Walking a Minibinder Across a DUF86 Domain Surface

The target is a DUF86 domain-containing protein from the Parcubacteria group, and the binder is a 64-residue minibinder built from four helices. Every structure and every outcome described here is computed; none is a laboratory measurement, and whether any of these designs really binds is unknown.

Target sequence: MKDNNVYIDLIIAACKKISEYITGLDESAFLKQSIVQSAVLMQLQIVGEIAKKLDEKTTSKIDAPWKMIVGLRNLISHDYFALELGTIWKIAAADIPDLEEKLHAYLKTLGTSYVPPFGDTTPLME

Starting binder sequence: SDKAREALIKYFNAPAKEQVELLESFVGGSEESLQEYFSAMRKLIIEIIETYDAEELAKFLKKN

Predicted structure:
Amino acid sequence: MKDNNVYIDLIIAACKKISEYITGLDESAFLKQSIVQSAVLMQLQIVGEIAKKLDEKTTSKIDAPWKMIVGLRNLISHDYFALELGTIWKIAAADIPDLEEKLHAYLKTLGTSYVPPFGDTTPLME
Amino acid sequence: SDKAREALIKYFNAPAKEQVELLESFVGGSEESLQEYFSAMRKLIIEIIETYDAEELAKFLKKN
């Protein structure tokens, strides 16, 4: 499905931005920076909304926790926000990079038409 | 939705460091306005994702 491949690429782009936002932070620093928290939550919202557009045929081929990912749309409403910042950090720091790699690998199995944009994630080792 | 669309385009076209600064300028200080700010931007994101097809979304998110 052509649309699903575009959606996957958009999720990859959001994952890359999350990783860039938290670059150089640990959990303690993340919990103290509400603007960074907001930026991460915005991208997680995008991930969840676009993931909901994926059909089951596509999601069944990618071993990711799709129900939890789509559920991010609802987690960020009003009542859970302050209670889940430690969970949000773990999602951003661990689950998002793992998801990004799985999505990238999936697109490679379909041919080379949809190479994820890697240009902004320079491996700067300081 | 015209101003909202323009704001999202500017946001998505910016480098990650500038995206955080843009969010800060939109919020104007941060605190409980986080919920108000996120609610407004959430509605805009949902509207754009529901309104545009995949090719149009790719133009917003990949090109610029």

The starting design lies mostly against target helices. Binder helix 3 runs through the middle of the interface, where F38 packs on target residues L41, M42, Q45 and I76, and I49 reaches E49, I50 and K53. Helix 2 covers the target's Y21, I35, S38 and A39 with V20, L23 and E24. Helix 1 adds Y11 and F12 near M42 and I46, and helix 4 sets A54 and L57 against V6, Y7 and L10. The site is largely greasy, with charged residues such as K17, E49 and K53 among the hydrophobic ones.

The first mutant carries three substitutions, Y37R, I45L and A54Y. In the starting design, Y37 on helix 3 only grazes the target's M42, I45 packs on M42 and I46, and A54, at the start of helix 4, sits on D3, V6 and Y7. Together the changes rank lower than the starting design, which remains the working design. None of the three new side chains is placed with confidence, so the contacts cannot say which one does the harm.

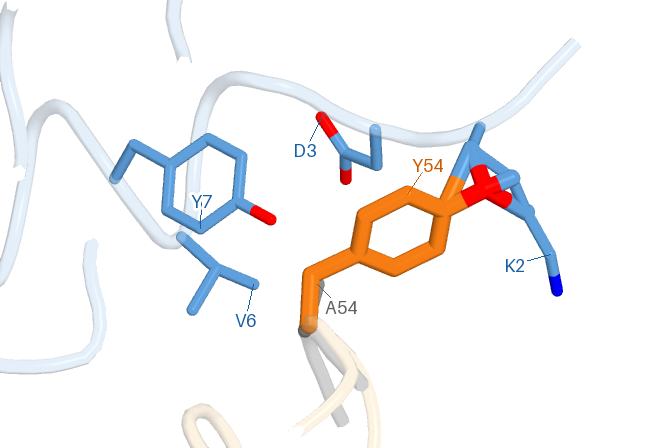
Close-up of A54Y, with the old side chain in gray, the new one in orange and target residues K2, D3, V6 and Y7 in blue. Throughout, dashed lines are the polar contacts of just the one model drawn; the text goes by what most predictions agree on, which may be fewer bonds.

The next mutant has one substitution, F12L, on helix 1, where F12 packs on the target's I46. Predicted affinity is about the same, and the working design keeps F12. L12 still packs on I46, and its backbone gains a hydrogen bond to K17, while L57 elsewhere loses its contact with L10. Leucine is also hydrophobic, which probably explains why so little changes.

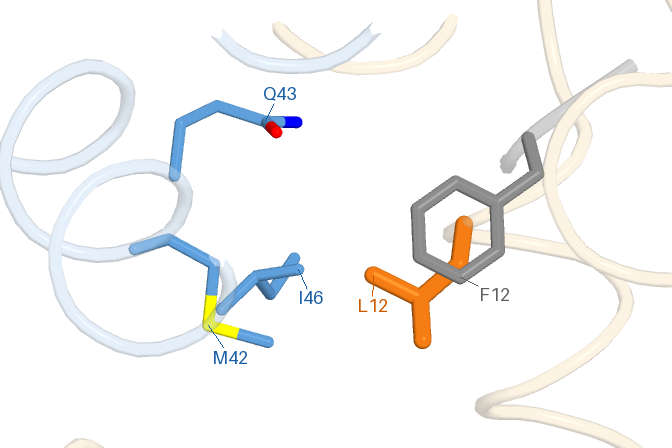
Close-up of F12L with target residues M42, Q43 and I46.

Three substitutions come next: V20L on helix 2, and M41F and I49V on helix 3. V20 packs on the target's Y21 and I35, M41 on M42, and I49 on E49, I50 and K53, with a backbone hydrogen bond to K53. This mutant is strongly favored by the calculation, and all three changes enter the working design. F41 now packs on M42, Q45 and I46, L20 touches Y21 and V36, and V49 keeps K53 and its backbone bond but gives up E49 and I50. The broad aromatic face of F41 may help by covering more of the target, though the trial does not separate the three.

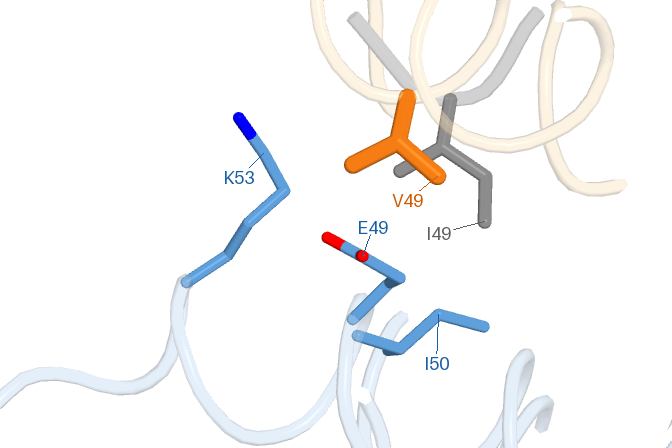
Close-up of I49V with target residues E49, I50 and K53.

Position 54 returns alone as A54M. The alanine still packs on the target's D3, V6 and Y7. The substitution is expected to reduce affinity sharply, so A54 stays. The model finds no reliable placement for the methionine; a long side chain is probably too large for this spot.

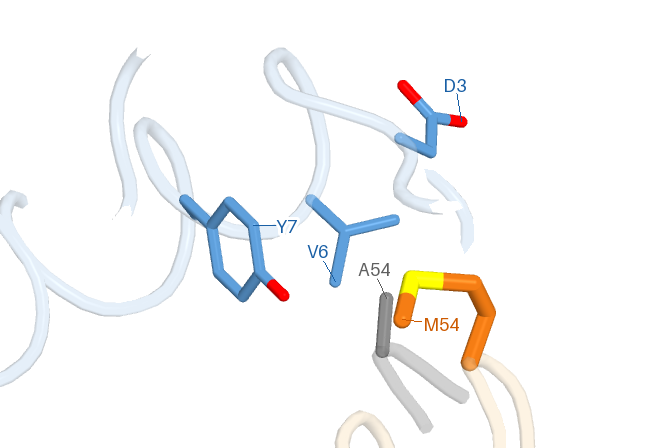
Close-up of A54M with target residues D3, V6 and Y7.

Another mutant combines E31R, Y37F and L61A. In the working design E31, in a loop, packs on the target's F81, Y37 packs on M42, and L61 on helix 4 packs on L10 and I46. Predicted binding is weaker, and none of the three is kept. R31 and F37 hold their old contacts, but A61 makes only faint contact with L10 and A13. The loss of hydrophobic bulk at 61 is the likeliest cause, although the changes were not tested apart.

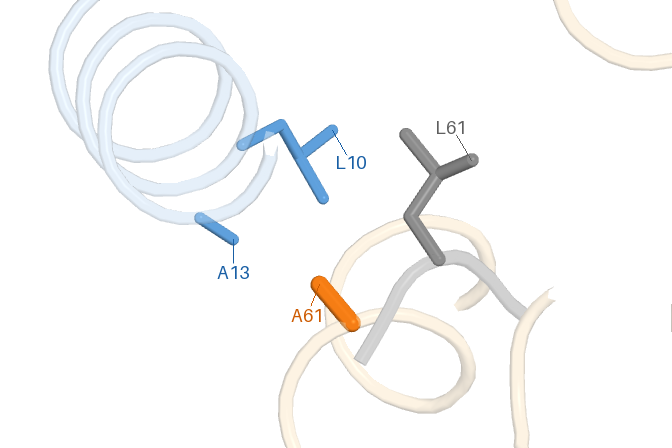
Close-up of L61A, the old binder laid onto the new pose, with target residues L10 and A13.

R42Q is a single substitution on helix 3, where R42 packs on the target's S77. The mutant ranks higher, and Q42 joins the working design. The glutamine still packs on S77 and also hydrogen-bonds to S77 and H78, even as Y11 and Q19 lose their hydrogen bonds to Y21. An uncharged polar side chain appears to suit these polar neighbors better than a charged one.

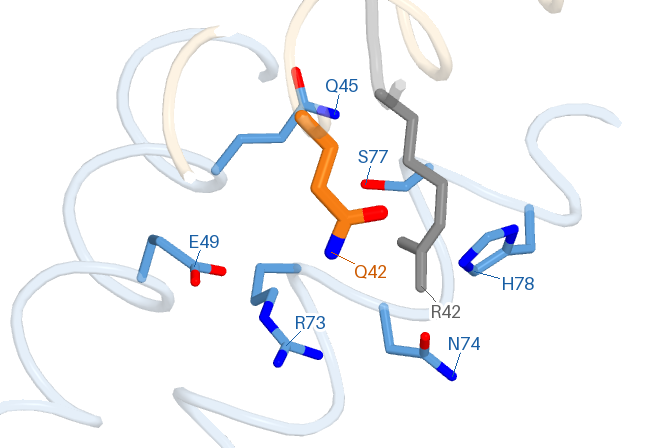
Close-up of R42Q with target residues Q45, E49, R73, N74, S77 and H78.

The next three substitutions are A4I on helix 1, E50D at the end of helix 3, and A54P. Neither A4 nor E50 has a steady target contact, while A54 packs on the target's D3, V6 and Y7. Predicted affinity increases, and all three are carried forward. D50 forms a salt bridge with K53, P54 keeps V6 and Y7 but not D3, and I4 still touches nothing on the target. The new pairing of opposite charges is a plausible contributor, but the gain belongs to the set.

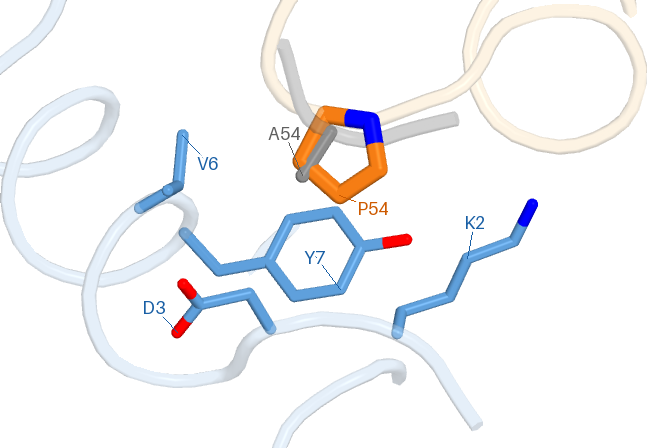
Close-up of A54P with target residues K2, D3, V6 and Y7.

A40L changes a helix 3 alanine that has no steady contact with the target. The calculation strongly disfavors it, and A40 remains. L40 does not reach the target either, yet N13 loses P123, L23 loses S38, and S39 loses its hydrogen bond to the backbone of S77. The added bulk may disturb the binder itself and so shift its neighbors.

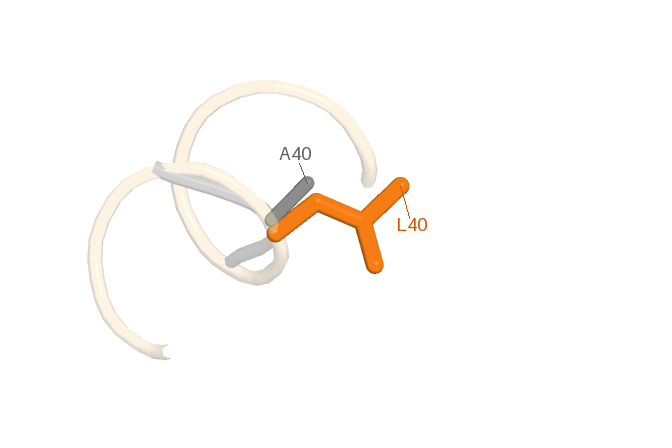
Close-up of A40L, with no target residue close enough to be drawn.

L57Q replaces a helix 4 leucine that packs on the target's L10. Predicted binding is much weaker, and L57 is retained. The binder's pose shifts, Q57 has no steady contact, and P54 loses both V6 and Y7. A polar side chain is a poor replacement for a hydrophobic one beside L10, which probably accounts for much of the drop.

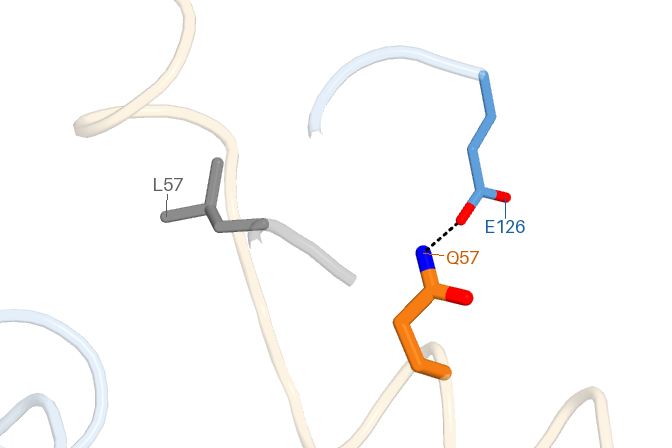
Close-up of L57Q, the old binder laid onto the new pose, with target residue E126.

E32K reverses a charge in the loop before helix 3, at a residue with no steady target contact. The mutant ranks lower, and E32 stays in the working design. K32 grazes the target's F81, and Q42 gains a hydrogen bond to E49. These contacts do not explain the result.

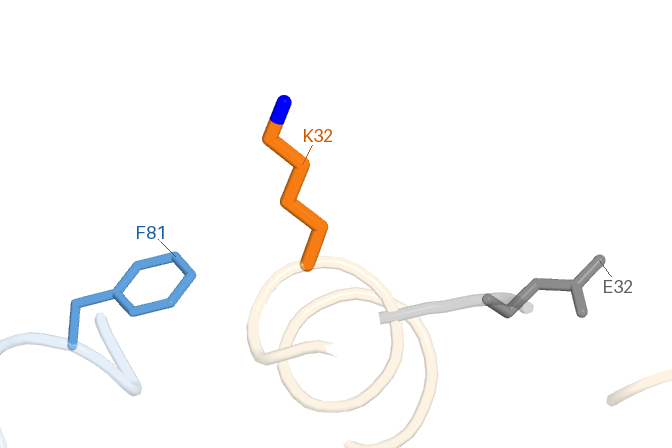
Close-up of E32K, the old binder laid onto the new pose, with target residue F81.

Next come E6K on helix 1 and L44R and I45V on helix 3. E6 has no steady target contact, L44 lightly touches the target's M125, and I45 packs on I46 and E49. Together they are expected to reduce affinity by a large margin, and all three are dropped. V45 keeps both of its partners, while K6 and R44 have no steady contact. Elsewhere F12 loses I46 and N13 loses P123, but the contacts do not show which substitution is responsible.

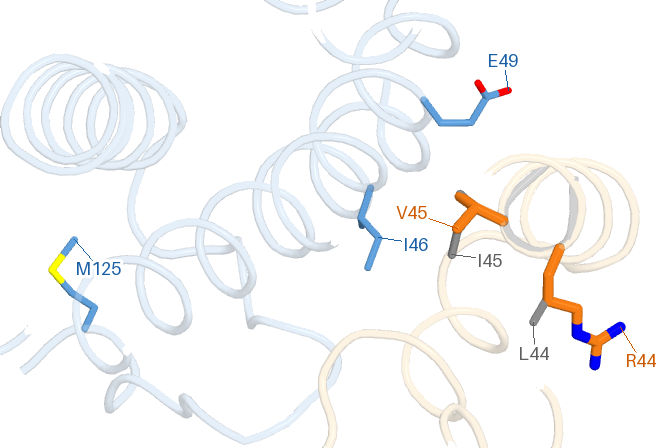
Close-up of I45V and L44R with target residues I46, E49 and M125.

F12L comes back alongside N13K and Y52K. F12 packs on the target's I46, N13 on P123, and the loop residue Y52 on L124 and M125. Predicted affinity decreases, and the working design is unchanged. The pose shifts; L12 has only light contact with K17 and I46, and neither lysine holds a steady one. Exchanging an aromatic ring for a charged chain beside L124 and M125 is a likely part of the cost.

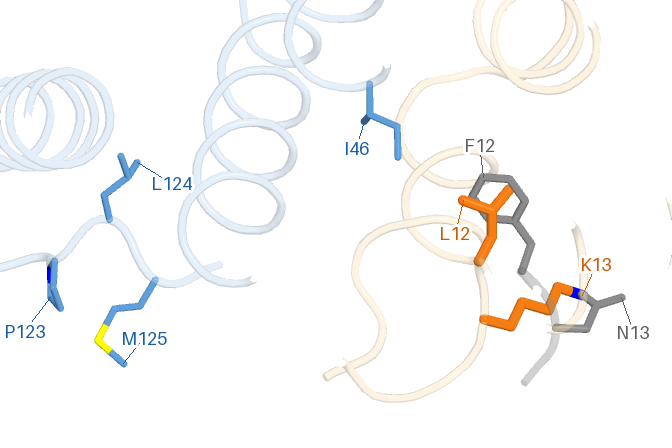
Close-up of N13K and F12L with target residues I46, P123, L124 and M125.

L34F, I48V and D50E all fall on helix 3. L34 packs on the target's Y80, I48 brushes M125, and D50 holds its salt bridge with K53. The trio ranks far lower and is not kept. F34 packs on S38 instead of Y80, V48 loses M125, and E50 is left with only a slight contact to K53. Weakening that charge pairing may contribute, but the three effects cannot be separated.

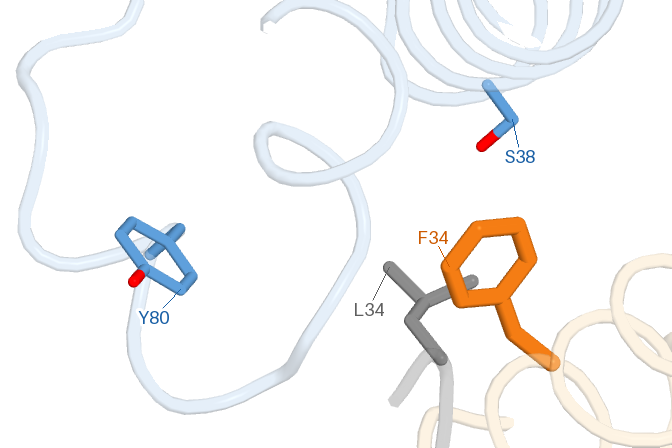
Close-up of L34F with target residues S38 and Y80.

The following mutant joins F12V, S39G and D53Q. F12 packs on the target's I46, S39 on helix 3 hydrogen-bonds to the backbone of S77, and the loop residue D53 has no steady contact. The combination is disfavored by the calculation, so the working design stands. None of the new residues has a steady target contact. Glycine has no side chain with which to replace the serine's hydrogen bond, and valine is smaller than phenylalanine; either loss could matter.

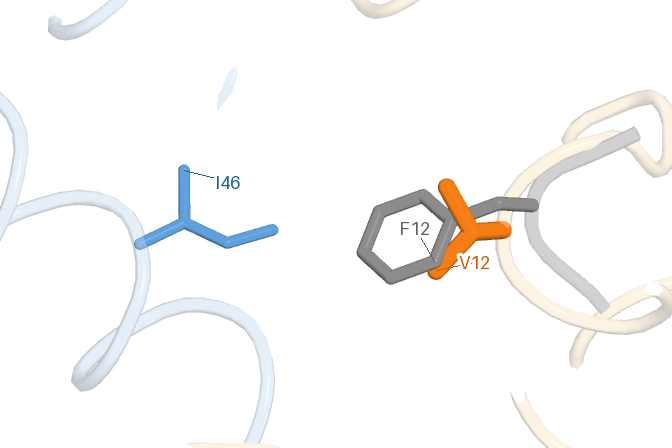
Close-up of F12V with target residue I46.

E47L, D50W and K63R are then made together. E47 packs on the target's M125, D50 pairs with K53, and K63, near the binder's end, hydrogen-bonds to the backbone of T121. Predicted binding is much weaker, and all three are set aside. W50 packs on K52 and K53 and hydrogen-bonds to E49, while L47 and R63 lose their contacts. Tryptophan cannot supply the negative charge that pairs with K53, a likely share of the loss.

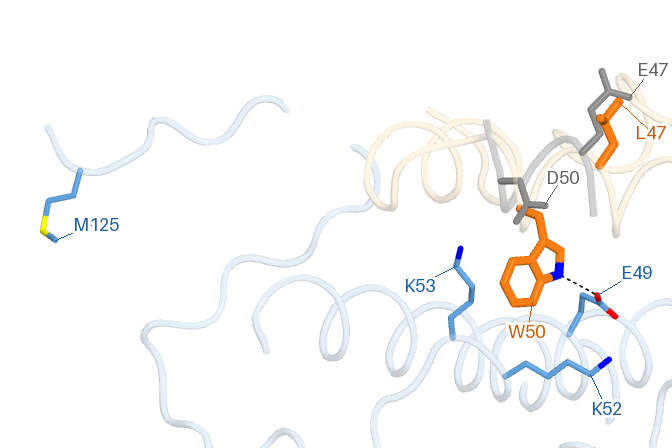
Close-up of D50W and E47L with target residues E49, K52, K53 and M125.

L57V, A58T and L61S all alter helix 4. L57 packs on the target's L10, A58 on P117, and L61 on L10 and I46. The mutant ranks far lower, and the working design keeps all three original residues. The pose shifts, and none of the replacements holds a steady contact. Less hydrophobic bulk facing L10 is the probable reason, though the shares are unknown.

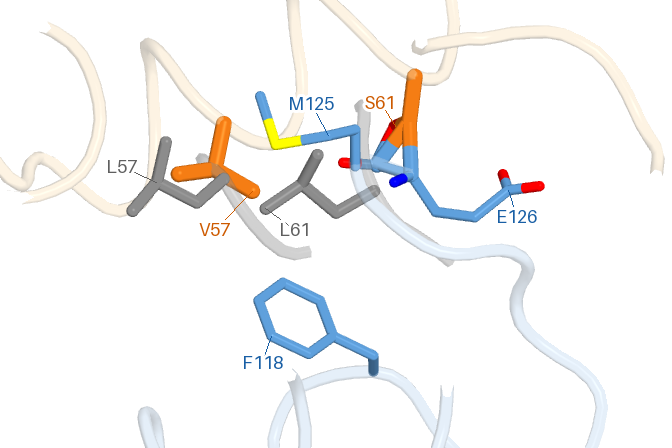
Close-up of L61S and L57V, the old binder laid onto the new pose, with target residues F118, M125 and E126.

The overall best is therefore the mutant that added A4I, E50D and A54P to V20L, M41F, I49V and R42Q. It is predicted to bind far better than the starting design.

Final binder sequence: SDKIREALIKYFNAPAKEQLELLESFVGGSEESLQEYFSAFQKLIIEIVDTYDPEELAKFLKKN

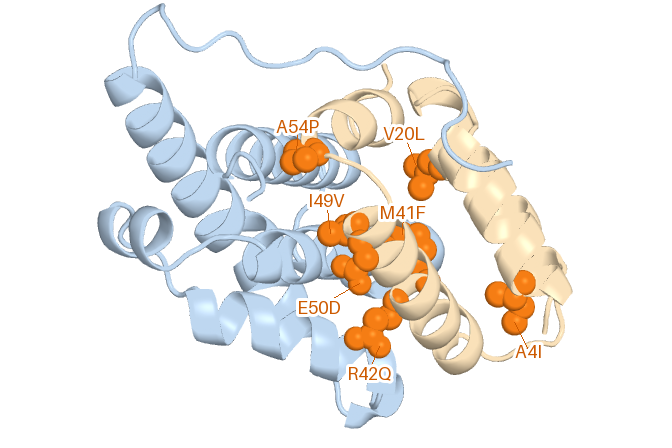
The whole final complex, with the target in pale blue, the binder in pale orange and the side chains that differ from the start as orange spheres.

What the predictions favor on this target is a hydrophobic core with a few well-placed polar contacts. On helix 4, position 57 wants a hydrophobic side chain against the target's L10: glutamine alone is very costly, and valine fares badly in company. Leucine at 61 looks similar, though its replacements were tested only in groups. Position 54 favors something compact, since methionine alone is strongly disfavored, while proline arrived in a set that improved. On helix 3, F38 and F41 cover the surface around M42 and Q45, and glutamine at 42 suits S77 and H78 better than arginine. An aspartate at 50 can pair with K53, and the sets that replaced it ranked far lower, for reasons not isolated. At position 12, leucine alone matched phenylalanine in the starting design, so the ring is not clearly essential. The predictions also advise against bulk at position 40 and a lysine at 32, even though neither original residue has a steady contact with the target: a residue can matter without touching its partner.